Edits to a minibinder against a CSD domain-containing protein

The target was a CSD domain-containing protein, with this sequence: MEKKREQKRRRGKVLFFDENLGSGILQPRGSKERIKFTYKDVIGESSFVILFEGEEVEFWYENRRIRVKRSGKI

The starting minibinder was: SSPAAKEAADKAIVKQLKSSLKEYKAAKAAGKASAGKGGLTYESIMKEFWDDLIDLSDKHFKEAVSILKEIKAQ

Here is the predicted structure of the unmutated complex.
């Protein structure tokens, strides 16, 4: 029930992302959980945020807010 | 909240999405351009079903995402 440490980075993959809504769903590696996130949660900006389905990401929590970063793969 | 009730609820969500796809296709075929105000749009359908997607079984999640992709491709 307690939250994990805020700086522990975990791996996951994008199950769905819509660039028009700026919203997506990721799934942590080794888990069936689905986690919602928005474009505001994505770190490492370009001119706009686009993630692709199946793309690997790192995610973690800072001050109870999710942060998501692309793992650097195309 | 039994397994049978969960299955029925998931199926109902997928059925609702299939109905939304048919309605969206019919509107497009009739030449009704989305006005972006209160009409049936990909974005309105996504917003309606967003919270449901998290809780679907894996099977029904895959079906739902496939339907949403088809709506988006219209």
């Amino acid at each position: 029930m307690e939250k994990k440490r805020e700086q522990k980075r975990r791996r996951g993959k994008v199950l769905f992302f819509d660039e028009n809504l700026g919203s997506g769903i990721l799934q942590p590696r080794g888990s069936k959980e689905r986690i919602k996130f928005t474009y505001k949660d994505v770190i490492g900006e370009s001119s706009f945020v686009i993630l692709f389905e199946g793309e690997e990401v790192e995610f973690w929590y800072e001050n109870r807010r999710i942060r998501v970063k692309r793992s650097g793969k195309i | 909240s039994s397994p049978a009730a969960k299955e029925a609820a998931d199926k109902a969500i997928v059925k609702q999405l299939k109905s939304s796809l048919k309605e969206y296709k019919a509107a497009k075929a009739a030449g009704k351009a989305s006005a972006g105000k209160g009409g049936l749009t990909y974005e309105s359908i996504m917003k309606e079903f967003w919270d449901d997607l998290i809780d679907l079984s894996d099977k029904h999640f895959k079906e739902a995402v496939s339907i949403l992709k088809e709506i988006k491709a219209q």

All structures and effects described here were computed, and none was measured by experiment.

The first design carried D58Y/K72E in helix 3 of the starting binder, which served as the reference. D58 had formed salt bridges with target K32 and R34, and K72 with target E19. Predicted affinity was much lower. No reliable complex emerged, perhaps because both edits removed complementary charges.

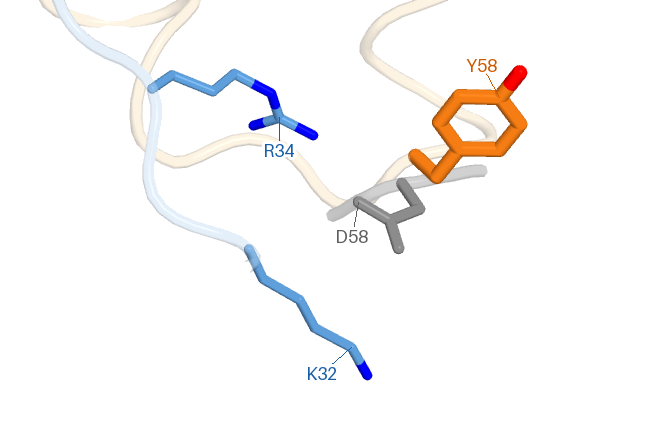
D58Y beside target K32 and R34, with the old side chain gray, the new one orange and target residues blue. Throughout, dashed lines are the polar contacts of just the one model drawn; the discussion ignores those that don't recur across predictions.

F61Q/K72H also altered helix 3, where F61 had rested against target L15 and R34 and K72 had paired with target E19. Predicted binding was far weaker, and the binding mode was uncertain. Losing either the nonpolar ring or the full positive charge could have been responsible.

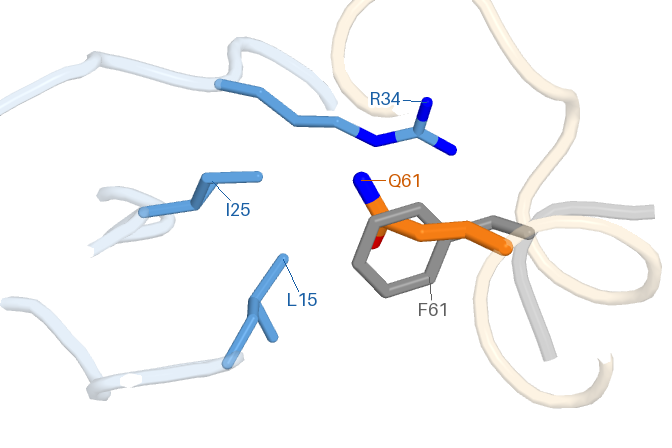
F61Q with target L15, I25 and R34.

L56S/D58V changed a loop leucine, which had a backbone hydrogen bond to target R34, and the nearby aspartate that paired with target K32 and R34. The design was a poorer predicted binder and could not be placed with confidence. Valine cannot form salt bridges, and serine may have loosened the loop.

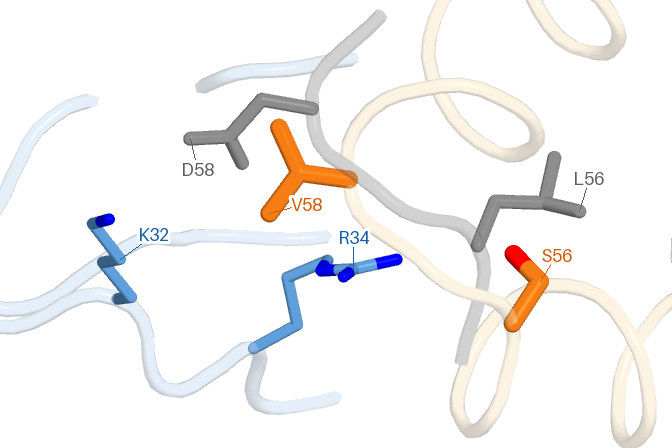
L56S and D58V near target K32 and R34.

D51E lengthened an acidic side chain in helix 2 that formed a salt bridge with target K36. Predicted affinity was essentially unchanged, and the edit was not kept. Glutamate made the same bridge, suggesting that the flexible lysine could accommodate either length.

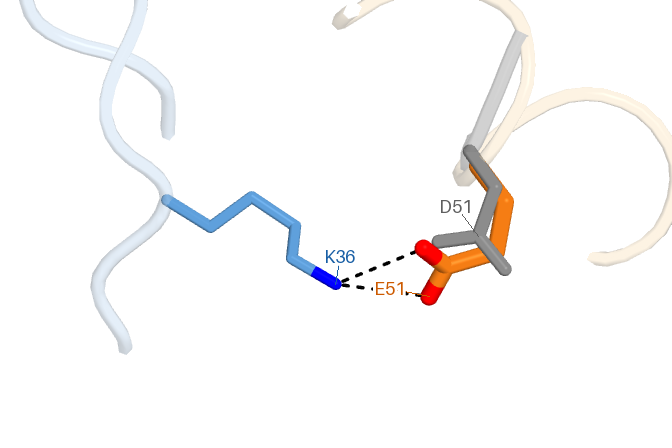
D51E beside target K36.

D55W/F61R replaced a helix 2 aspartate that only grazed target R34, along with the phenylalanine lying against target L15 and R34. Predicted affinity decreased sharply, and no dependable arrangement was found. Arginine at binder position 61 may have repelled target R34, although the bulky tryptophan could also have interfered.

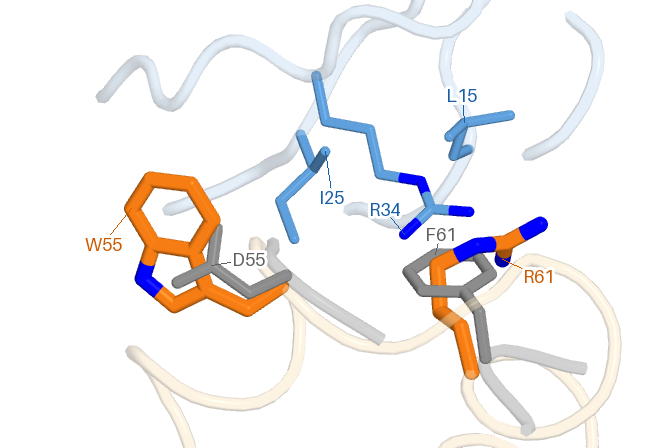
D55W and F61R with target L15, I25 and R34.

K72Y changed only the helix 3 lysine that paired with target E19. Predicted binding was weaker. The tyrosine instead touched and hydrogen-bonded to target N20, while binder Y42 gained contact with target L21. These interactions apparently did not make up for the lost charge pair.

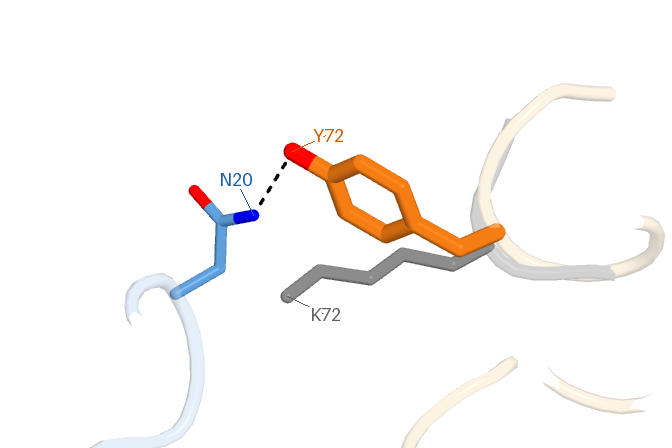
K72Y near target N20, with the old binder laid onto the new pose.

I54P edited a residue late in helix 2 that lay against target R34 and K36 and made a backbone hydrogen bond to that arginine. Predicted affinity increased, and this design became the reference. Proline preserved those interactions, while binder L53 lost its own backbone hydrogen bond to target R34. The contacts did not explain the gain, though proline may have favored a suitable turn at the helix end.

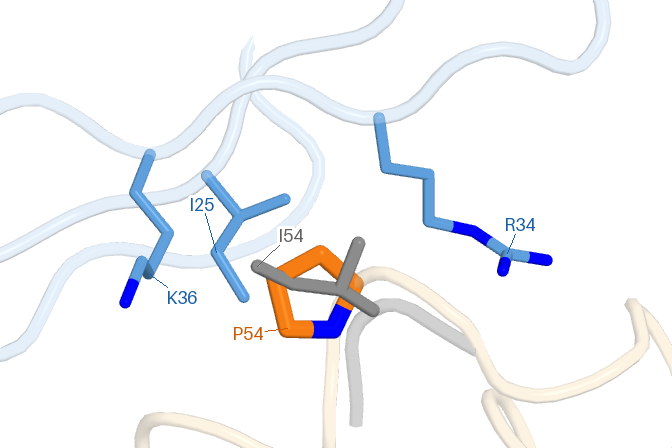
I54P with target I25, R34 and K36.

E43S/L56R altered a helix 2 glutamate, then in only marginal contact with target N20 and L21, and the loop residue whose backbone bonded to target R34. This was a much poorer predicted binder than the new reference, with no trustworthy placement. A positive charge so near target R34 was a plausible cause, but the two edits were not separated.

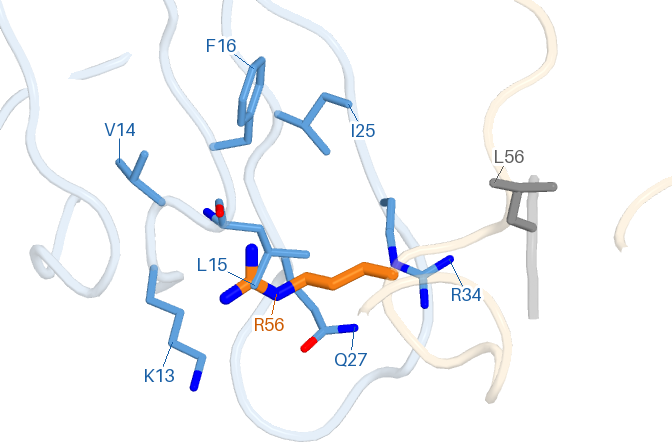
L56R laid onto the earlier design's pose, among target residues including L15, F16, I25 and R34.

Y42F/W50F exchanged two aromatic residues in helix 2. Y42 had touched and hydrogen-bonded to target D18, and W50 had covered target F16, S23, G24, I25 and K36. Predicted binding was stronger, and both edits joined I54P in the reference. F42 stayed against target D18 without the hydrogen bond, and F50 covered the same strand residues as tryptophan had. The smaller ring may have fitted that surface more comfortably, but either edit could have supplied the gain.

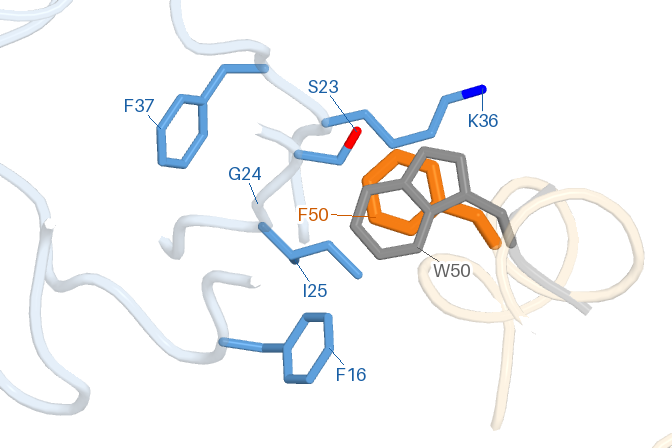
W50F with target F16, S23, G24, I25, K36 and F37.

F61W enlarged the helix 3 ring, which now contacted target L15, I25 and R34. Predicted affinity was far lower. Tryptophan reached the same residues, but binder F42 lost contact with target D18. The extra bulk may have shifted the binder enough to disturb another part of the interface.

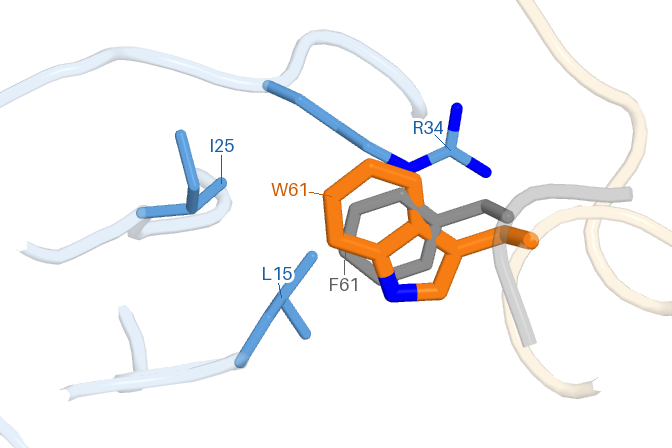
F61W beside target L15, I25 and R34.

K32G/K69H replaced a binder loop lysine that had no persistent target contact and a helix 3 lysine that formed a salt bridge with target E53. The design was a better predicted binder and became the reference. H69 hydrogen-bonded to target E53 and lay against target F16, which binder L68 now touched as well. Fuller burial of that aromatic ring may have helped, although an effect of glycine on the loop could not be excluded.

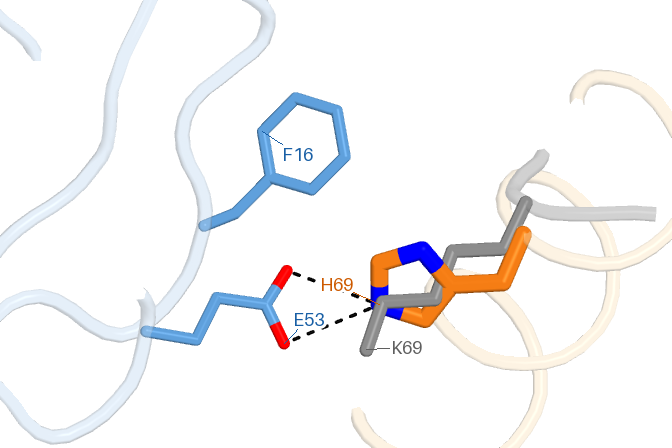
K69H with target F16 and E53.

F61W was then made in this reference, where F61 still met target L15, I25 and R34. Predicted binding was much weaker. Tryptophan kept those partners, but binder F50 lost its packing against target G24 and K36, and binder D51 lost its salt bridge. New contacts, a backbone hydrogen bond from binder F50 to target K36 and packing of binder L53 against target R34, apparently did not compensate. The larger ring again seemed to displace helix 2.

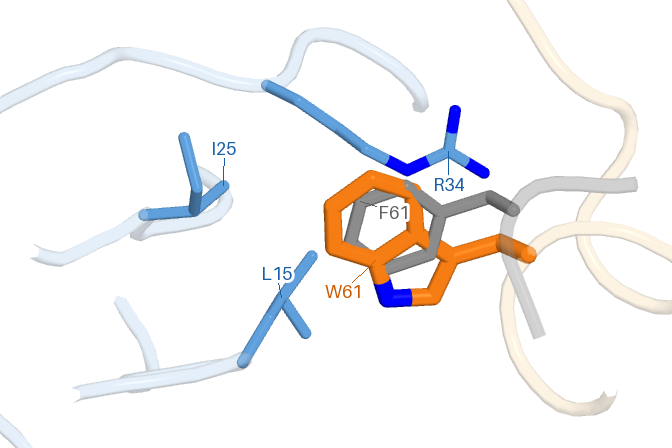
F61W and the target residues L15, I25 and R34.

D51R reversed the charge of the helix 2 residue paired with target K36. Predicted affinity decreased. Arginine made only glancing contact with the lysine. Since glutamate had been tolerated here, negative charge probably mattered more than exact length.

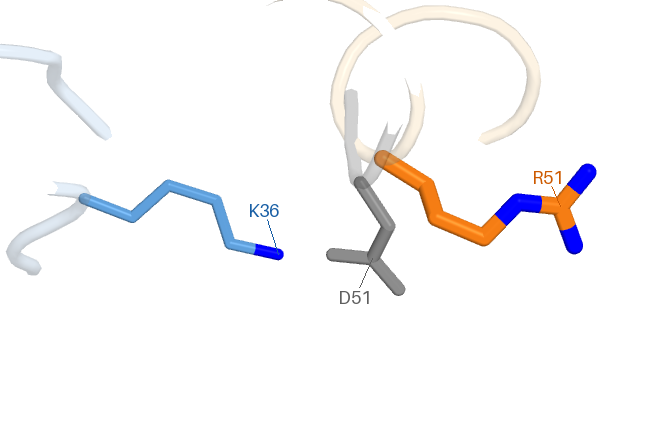
D51R beside target K36.

F50L put an aliphatic side chain in place of the helix 2 ring spanning target F16, S23, G24, I25 and K36. The result was a far poorer predicted binder. Leucine reached only target I25 and K36, and binder K47 replaced binder E43 against target L21. A broad, flat ring, which both tryptophan and phenylalanine offered, seemed necessary to cover these strands.

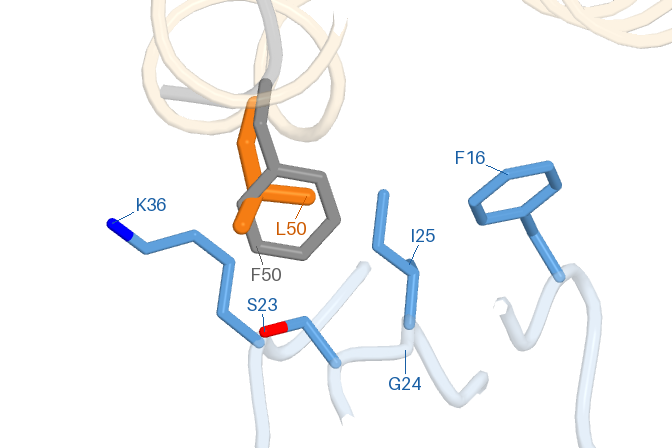
F50L with target F16, S23, G24, I25 and K36.

F61W/V65I enlarged two helix 3 residues, F61 against target L15, I25 and R34, and V65 against target F16. Predicted affinity decreased greatly. W61 no longer met target L15, and I65 only brushed the target. Binder D51 lost its bridge to target K36 and binder P54 its hold on target R34, although binder F50, L53 and D58 gained contacts. Crowding was a likely cause, and F61W alone had already been very costly.

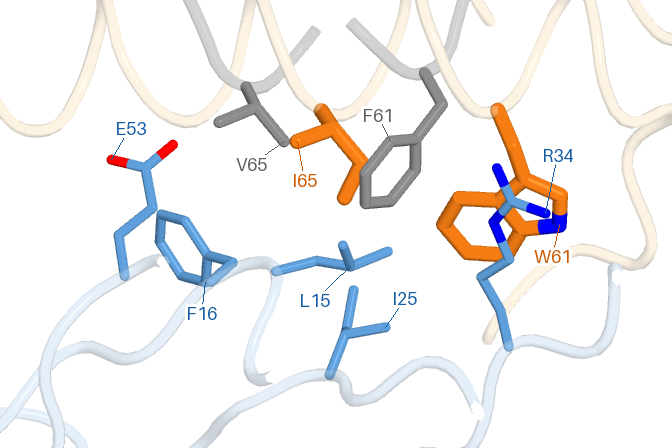
F61W and V65I with target L15, F16, I25, R34 and E53.

F42T/M46D changed two helix 2 residues, F42 resting on target D18 and M46 on target F16 and L21. Predicted binding was far weaker. T42 scarcely reached target L21, and D46 had no stable partner. Binder L40 moved onto target F16, D18 and L21, while binder E43 lost its contact there. Short polar side chains probably covered this largely nonpolar patch poorly.

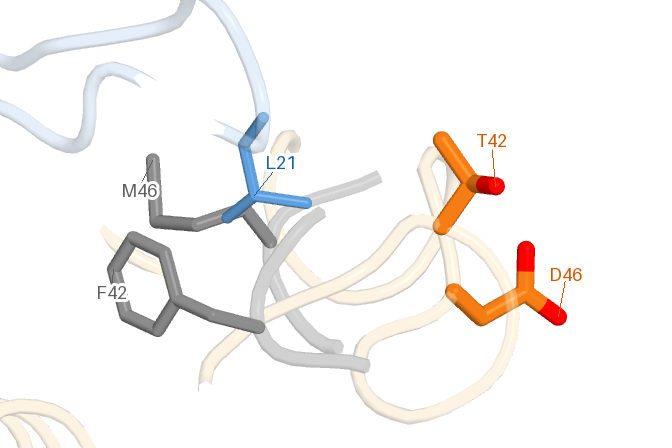
F42T and M46D near target L21, with the old binder laid onto the new pose.

L53W/F61D replaced the helix 2 leucine that touched target I25 and the helix 3 ring that met target L15, I25 and R34. Predicted affinity was much lower, and the complex could not be modelled reliably. Burying a carboxylate beside nonpolar residues may have been costly, and the tryptophan may have added crowding.

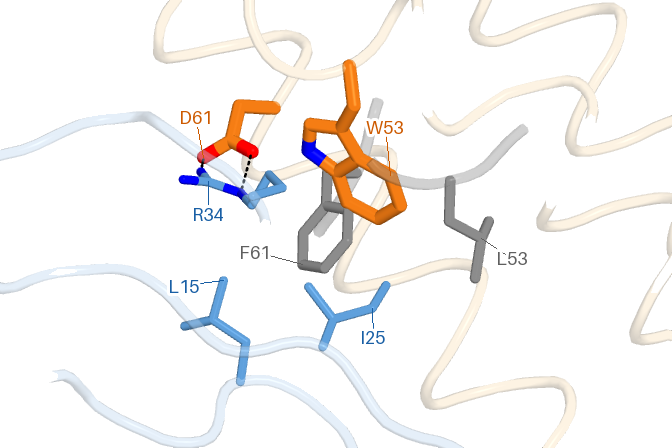
L53W and F61D with target L15, I25 and R34.

The best design overall carried K32G/Y42F/W50F/I54P/K69H and had far higher predicted affinity than the start. Its sequence was: SSPAAKEAADKAIVKQLKSSLKEYKAAKAAGGASAGKGGLTFESIMKEFFDDLPDLSDKHFKEAVSILHEIKAQ

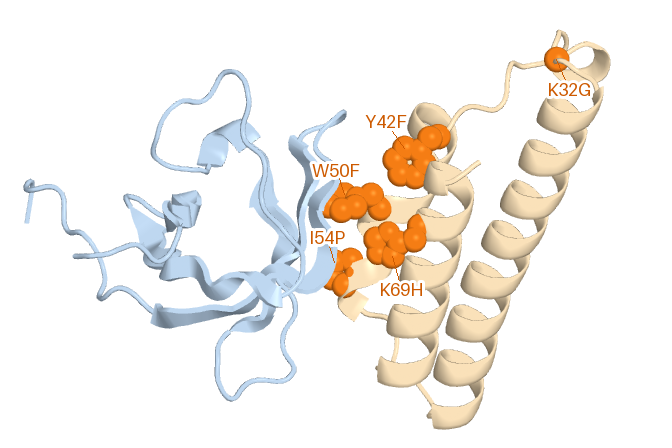
The whole final complex, with the target pale blue, the binder pale orange and side chains that differ from the start as orange spheres.

The predictions favored a binder that covered the target's strand residues L15, F16 and I25 with closely fitted nonpolar side chains from helices 2 and 3. Binder position 50 needed an aromatic ring, and position 61 did best with phenylalanine. Binder F42, M46, L53, V65 and L68 extended the packing, and proline was preferred to isoleucine at 54. Binder H69, introduced together with G32, reached both target F16 and E53.

Around this core, the predictions favored complementary polar groups: acids at binder 51 and 58 facing target K36 and R34, lysine at binder 72 facing target D18 and E19, and backbone hydrogen bonds from binder 54 and 56 to target R34. In the binder they disfavored tryptophan at 61, leucine at 50, arginine at 51 and tyrosine at 72, as well as paired edits that put polar or charged residues in place of F42, M46, L56 or F61.